The binder covers a surface of a carboxypeptidase regulatory-like domain-containing protein from Coriobacteriia that combines a hydrophobic patch of strand and loop residues, a cysteine-bearing loop and a helix with several charged side chains.

Target sequence: MSRKVFVVDVDRCNGCHSCQIACKDEHCGTAWLPYAAEQPDTGQFWCKVQEEVHGSVPKVNITYTPIIGAQSDAVRDYAPELLMDRDDGLIVIDPKKAKGRKDLADEFEGIYWNEALEIPQGCTGCAHLIDDGWSVPRCVDACPVGGLRFGDESEFAEEIGKAERLDPESNVYYLNLPKRWVAGQVIDDAADEVVIGAKVSLEPLGGSFEALETTTDEFGDFWFRNLKEADYRLTVSAAGYAPREQTASTKEADCNAGMVLLEKSA

The starting design is a 76-residue minibinder with two helices: SKYKKLEKLLELRLKVHKIYVEILEKSWLKIRKIGKEDRRHHLEIVKSVAMKFYMILIKIIDIFEKIVDIINKLPR

This is the structural model for those sequences.
Amino acid sequence: MSRKVFVVDVDRCNGCHSCQIACKDEHCGTAWLPYAAEQPDTGQFWCKVQEEVHGSVPKVNITYTPIIGAQSDAVRDYAPELLMDRDDGLIVIDPKKAKGRKDLADEFEGIYWNEALEIPQGCTGCAHLIDDGWSVPRCVDACPVGGLRFGDESEFAEEIGKAERLDPESNVYYLNLPKRWVAGQVIDDAADEVVIGAKVSLEPLGGSFEALETTTDEFGDFWFRNLKEADYRLTVSAAGYAPREQTASTKEADCNAGMVLLEKSA
Amino acid sequence: SKYKKLEKLLELRLKVHKIYVEILEKSWLKIRKIGKEDRRHHLEIVKSVAMKFYMILIKIIDIFEKIVDIINKLPR
């Protein structure tokens, strides 16, 4: 049987929280036994939109990532006796079997302890809806930009091949998770003016991947996005200017190269 | 610093998003006492309206950030 998976395209996410609130709406105030007891109004987010601020002013990128933490076979490996038997691979913690097992919530970030009911709780894949004939969970249905998708693993073979998982056993596959960047601005040092259309290249200093090239925009800015963590050689050239070379590293953080100052050649 | 206006625009961007999320969550808490089918309908209306205003505000901030960035990069 093909297992059910989520595919999340982070580049499409606008941070609207529709997925998160739809999940709360489906599970708060109503129990879906035997699939799930009622989620408390506050304190749990089975689908949680994570905000990350990358870089610093003036070079800042904000990304939003919907996190579905409980949908991982790591949970099944840890305590299979606490889960409902399913042919589709969805992780559904059985509230009756799992009563008292606070260790499940301690072990997994996406699983929460319900103190009043003394049960661990997390995303069920909306198994109650799937079994009732829905094709997708509420969070997927609620996404206005198509950033969350759900279905049989075979439907997403191409996406899975490109995707990353937040843990190696997760049923949630992420496209375009935020990566490092190198950015800067090219200035004619003497004229104190931006250099438009300068050629900028970024070459890895020990990697096996090819150099990247771009040109500066109408503000003299350049960006290299979606970079691996590495050391790079940054080279800037333009007609009438002596070329400039410097290092840039994304090993510890995103790299703002600042103003790259060019001098006219004789 | 010469980036003070850009720092304030970043703070505003993050605050606008936080306020939007708070409005959405508080509205949901008020709606949740309605029957489930009516609750979904009301939630969709609130989500649609709130999201449109959020996106408009973010686009306005984008424009101001670009203007301030241009001014900061002028050589004189």

All structures and effects on binding described here are computed predictions, not experimental measurements. Each trial mutates the binder and is compared with the baseline, the best design up to that point.

## Trial 1: L6I and L29P

With L6I and L29P, both in helix 1, predicted binding is much weaker, and neither is kept. Binder L6 rests against target V57 and P58, whereas I6 reaches only V57. P29 loses the contact that L29 makes with target D41. Proline lacks the backbone hydrogen that helical bonding needs and is the likelier cause, although the two mutations are not separated.

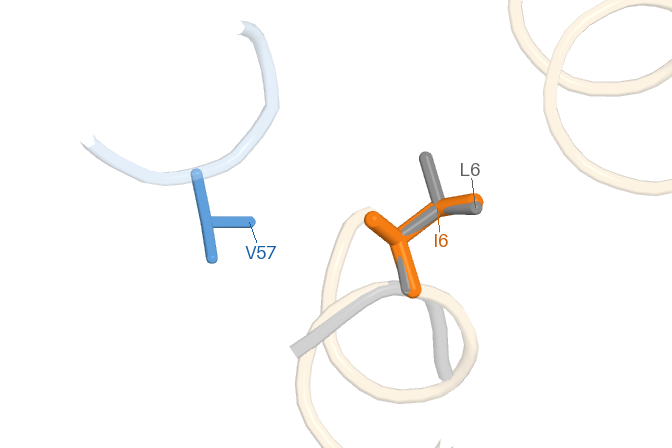
L6I beside target V57, with the old side chain in gray, the new one in orange and the target in blue. Only one of the repeated predictions is pictured each time, with dashes for its possible hydrogen bonds; the text counts only contacts that most of the models share.

## Trial 2: W28R and K36G

W28R and K36G strengthen predicted binding, and both enter the baseline. In helix 1, R28 preserves the tryptophan's packing against target I21, K24, D25 and C28. It trades a hydrogen bond to target D25 for a salt bridge to D41, despite lying near the positive K24. In the binder's loop, G36 gives up a salt bridge to target E26 and contact with W32. Arginine may suit this acidic neighborhood, and glycine may ease the turn, but neither can be credited alone.

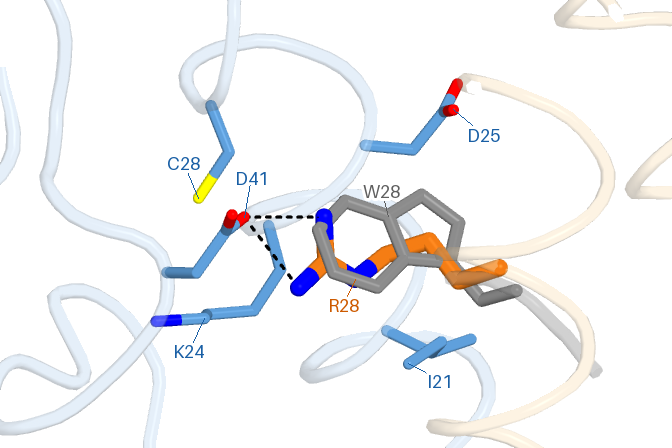
W28R with target I21, K24, D25, C28 and D41.

## Trial 3: E25N and R32Y

Combining E25N and R32Y in helix 1 makes predicted binding far weaker, so the baseline stands. Beforehand, binder E25 touches target I21, while binder R32 lies against target C28 and G29 and pairs with D41. The variant cannot be placed reliably on the target, so loss of that salt bridge is only a possible explanation.

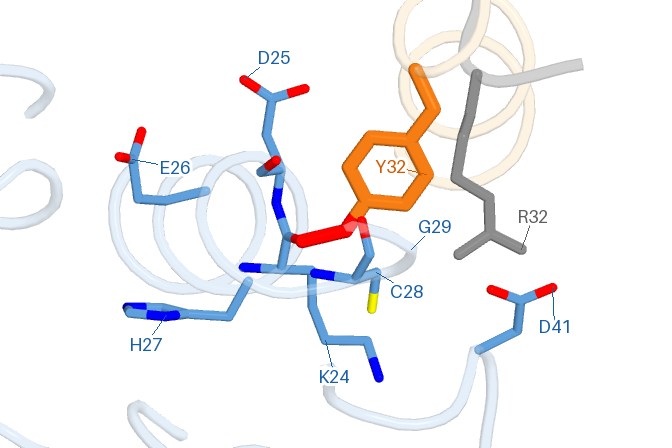
R32Y near target K24 through G29 and D41.

## Trial 4: I34A

The single mutation I34A gives stronger predicted binding and is carried forward. Neither side chain at this position, late in helix 1, makes a lasting target contact. The binder shifts, however: its L14 gains target I62, and its H17 packs against target G15 and hydrogen-bonds to Y64. Binder R28 loses its salt bridge to target D41. The benefit appears indirect, perhaps arising from better seating of the helix.

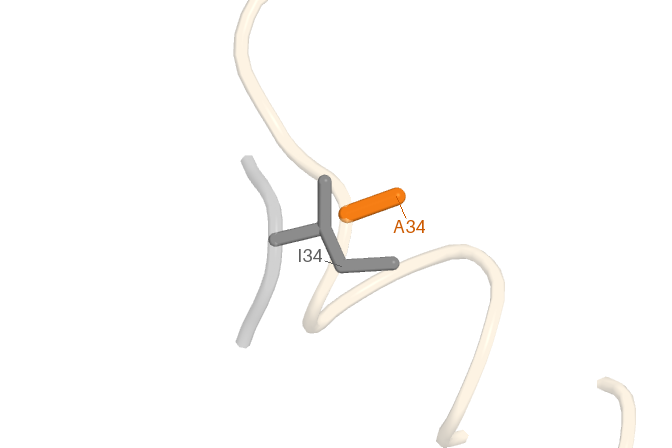
I34A, with no target residue close enough to be drawn.

## Trial 5: K18L

K18L weakens predicted binding sharply and is discarded. Neither residue at this helix 1 position steadily touches the target, so direct contacts do not explain the result. The pose moves, costing binder H17 its hydrogen bond to the backbone of target G15, and separating binder L6 and L14 from target P58 and I62, respectively.

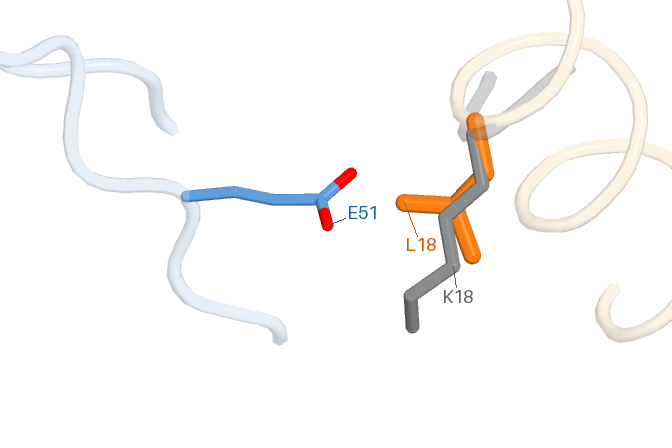
K18L near target E51.

## Trial 6: K2S and K47F

When K2S accompanies K47F, predicted binding is weaker, and the baseline is retained. Binder position 2 has no stable target contact in either form. In helix 2, K47 holds target D141 through a salt bridge and a backbone hydrogen bond, while F47 instead lies against target S18, I21, A22 and A142. The binder moves, and its L10 and L14 leave target I62. The added nonpolar packing may not repay these losses.

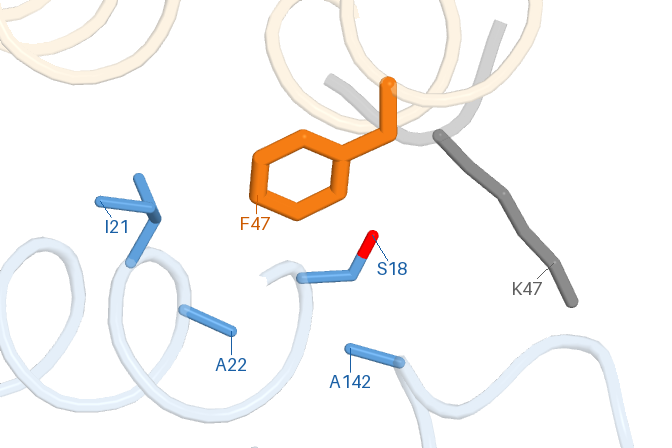
K47F with target S18, I21, A22 and A142.

## Trial 7: Y54F and K73R

The helix 2 pair Y54F and K73R yields weaker predicted binding and is not adopted. Binder Y54 nestles among target N14, C16, P144 and V145, but F54 only grazes N14. Binder K73 scarcely reaches target F219, whereas R73 contacts target Q185 and forms a salt bridge with D221, near the like-charged K59. The pose also shifts. Lost packing at position 54 may outweigh the new ion pair, though neither mutation is tested alone.

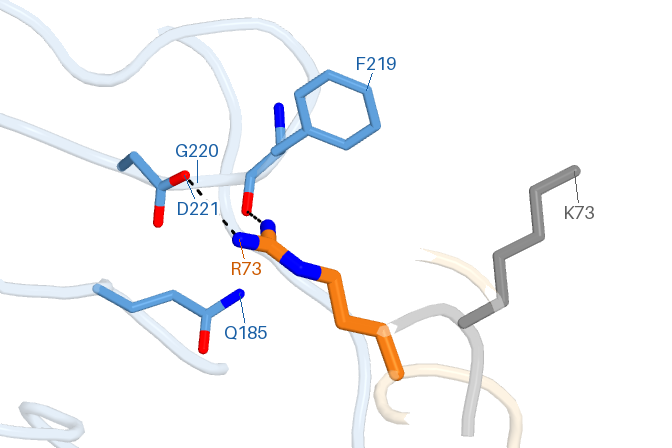
K73R with target Q185, F219, G220 and D221.

## Trial 8: K18R and A50R

K18R with A50R weakens predicted binding, leaving the baseline in place. Binder position 18 still has no steady partner. In helix 2, A50 only brushes target S18, while R50 reaches target I21 and pairs with D25. Meanwhile, binder Y20 loses its hydrogen bond to the backbone of target C16, and binder V46 and L57 lose target D25 and N14, respectively. The larger residue at position 50 may displace useful neighboring contacts.

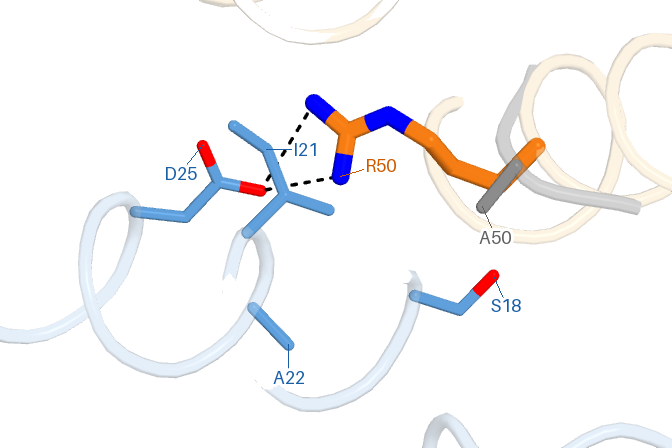
A50R with target S18, I21, A22 and D25.

## Trial 9: L14I

After L14I, predicted binding is essentially unchanged, and the baseline keeps leucine. In helix 1, L14 touches target V53 and I62, while I14 retains only V53. Binder R13 also loses target I62. These particular contacts therefore seem dispensable when the rest of the interface holds.

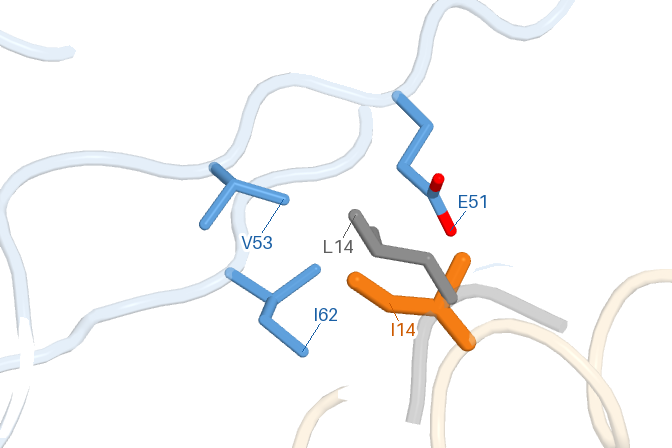
L14I with target E51, V53 and I62.

## Trial 10: R32S and N72F

R32S and N72F together produce much weaker predicted binding and are dropped. Binder position 32 has only marginal contact before and after, around target C28. In helix 2, N72 skims target F219, and F72 finds no steady partner. These small local differences explain little. The accompanying shift may matter more, since it pulls binder L6 off target P58, and binder L10 and L14 off target I62.

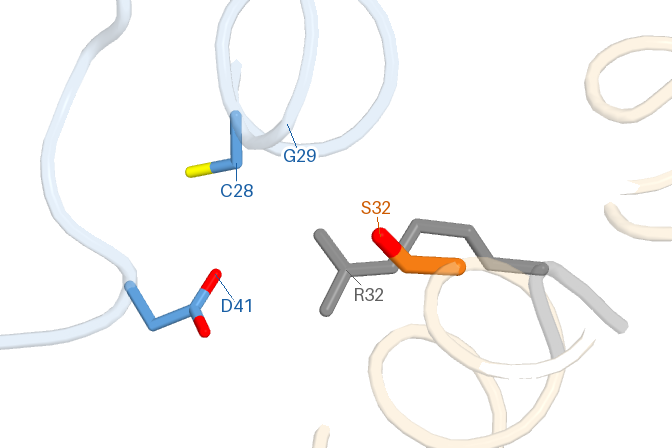
R32S near target C28, G29 and D41.

## Trial 11: L57Q and K73Q

With L57Q and K73Q in helix 2, predicted binding falls steeply, and neither is retained. Binder L57 packs against target N14 and C16 in the baseline, while binder K73 makes only glancing contact with target F219. No dependable pose emerges for the variant. Replacing a packed leucine with a polar amide is a plausible cause, but the pair does not isolate it.

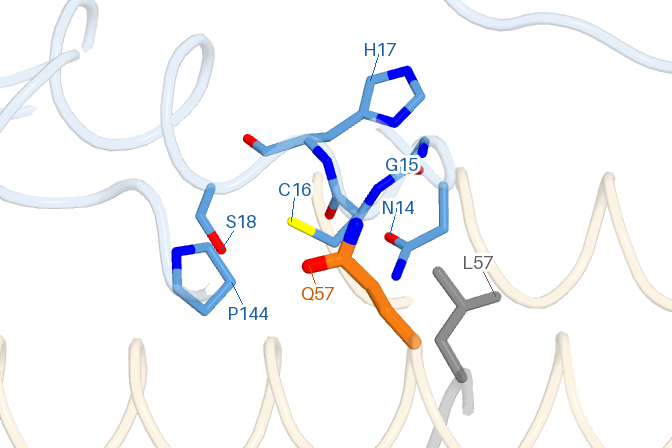
L57Q with target N14 through S18 and P144.

## Trial 12: Y3L

Y3L leaves predicted binding about the same and is not taken up. Near the start of helix 1, Y3 covers target V57 and P58, whereas L3 touches only P58. A smaller hydrophobic side chain appears sufficient here.

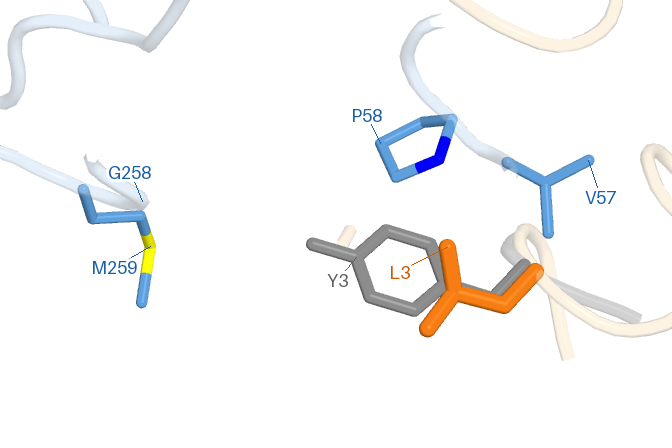
Y3L with target V57, P58, G258 and M259.

## Trial 13: L6Q and R32Y

For L6Q plus R32Y, predicted binding is weaker, so the baseline carries on. Binder Q6 keeps target V57 but loses P58. Binder Y32 settles against target C28 and G29, where arginine makes little contact, yet the pose shifts and binder L10 and L14 lose target I62. Polar glutamine may fit the hydrophobic patch poorly. R32Y also appears in trial 3, however, and could contribute to both losses.

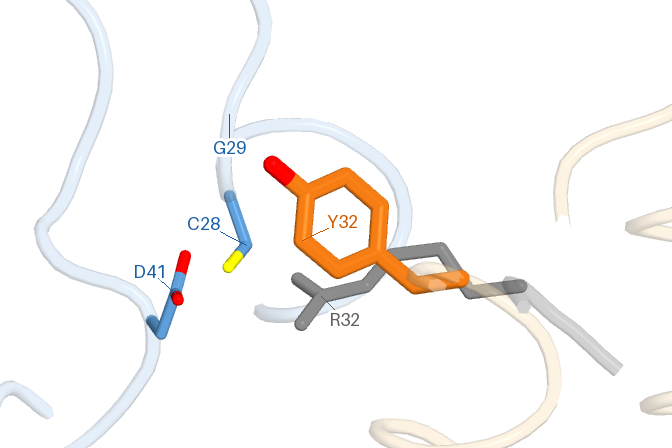
R32Y with target C28, G29 and D41.

## Trial 14: L14I and K47I

Pairing L14I with K47I weakens predicted binding, and the pair is set aside. In a shifted pose, binder I14 only brushes target E51, V53 and I62. Binder I47 exchanges the lysine's bonds to target D141 for packing against S18 and I21. Because L14I alone is neutral, K47I is the likely cause, by itself or in combination. This agrees with trial 6, where another nonpolar residue replaces the lysine.

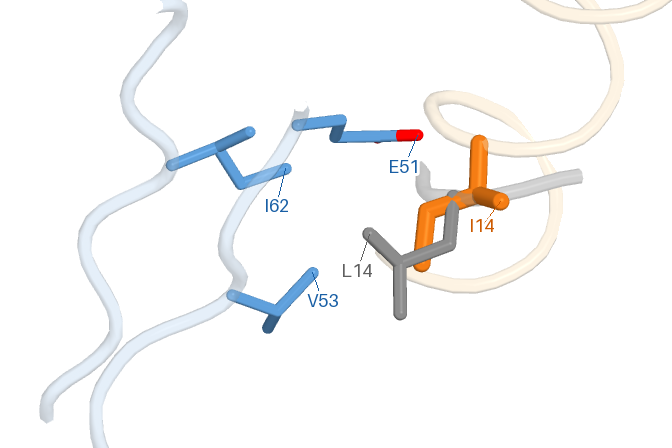
L14I beside target E51, V53 and I62.

## Trial 15: L57T

L57T makes predicted binding far weaker and is rejected. The leucine lies against target N14 and C16, whereas the threonine variant has no trustworthy placement. Threonine is shorter, more polar and less favorable in a helix. Together with trial 11, this suggests that binder position 57 needs a substantial nonpolar side chain.

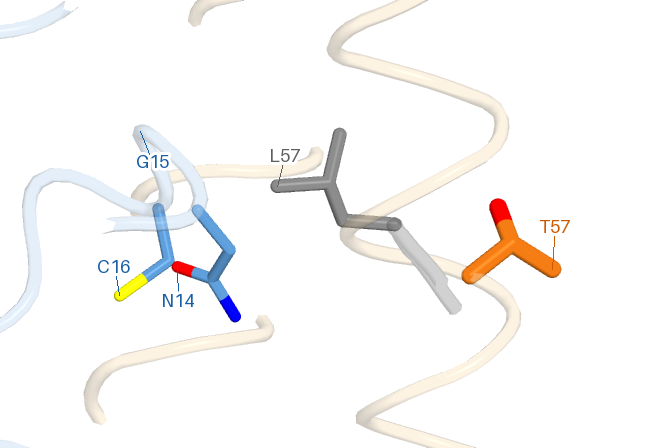
L57T with target N14, G15 and C16.

## The resulting design and the target's preferences

The best design carries W28R, I34A and K36G. Its predicted binding is much stronger than that of the starting design, and its interface is modelled with confidence.

Final sequence: SKYKKLEKLLELRLKVHKIYVEILEKSRLKIRKAGGEDRRHHLEIVKSVAMKFYMILIKIIDIFEKIVDIINKLPR

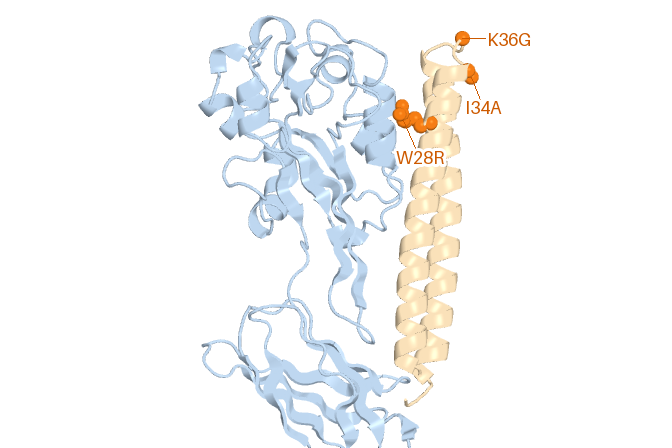
The final complex, with the target in pale blue, the binder in pale orange and side chains that differ from the start as orange spheres.

The predictions favor a first helix that lays hydrophobic residues at positions 3, 6, 10 and 14 across target V53, V57, P58, V60 and I62, with some latitude at binder positions 3 and 14. Binder H17 and Y20, neither mutated here, hydrogen-bond to the backbone of target G15 and C16. Farther along, the favored binder has R28 against target I21, K24 and D25, together with small residues at positions 34 and 36.

On helix 2, the predictions favor lysine at position 47 opposite target D141, and leucine at 57 and probably tyrosine at 54 against target N14 and C16. They argue against polar residues at binder position 57, nonpolar ones at 47 and leucine at 18, and less conclusively against proline within helix 1 or a bulky residue at 50. New salt bridges or packing do not reliably strengthen predicted binding when they come at the expense of helix 1 contacts with the hydrophobic patch and the cysteine-bearing loop.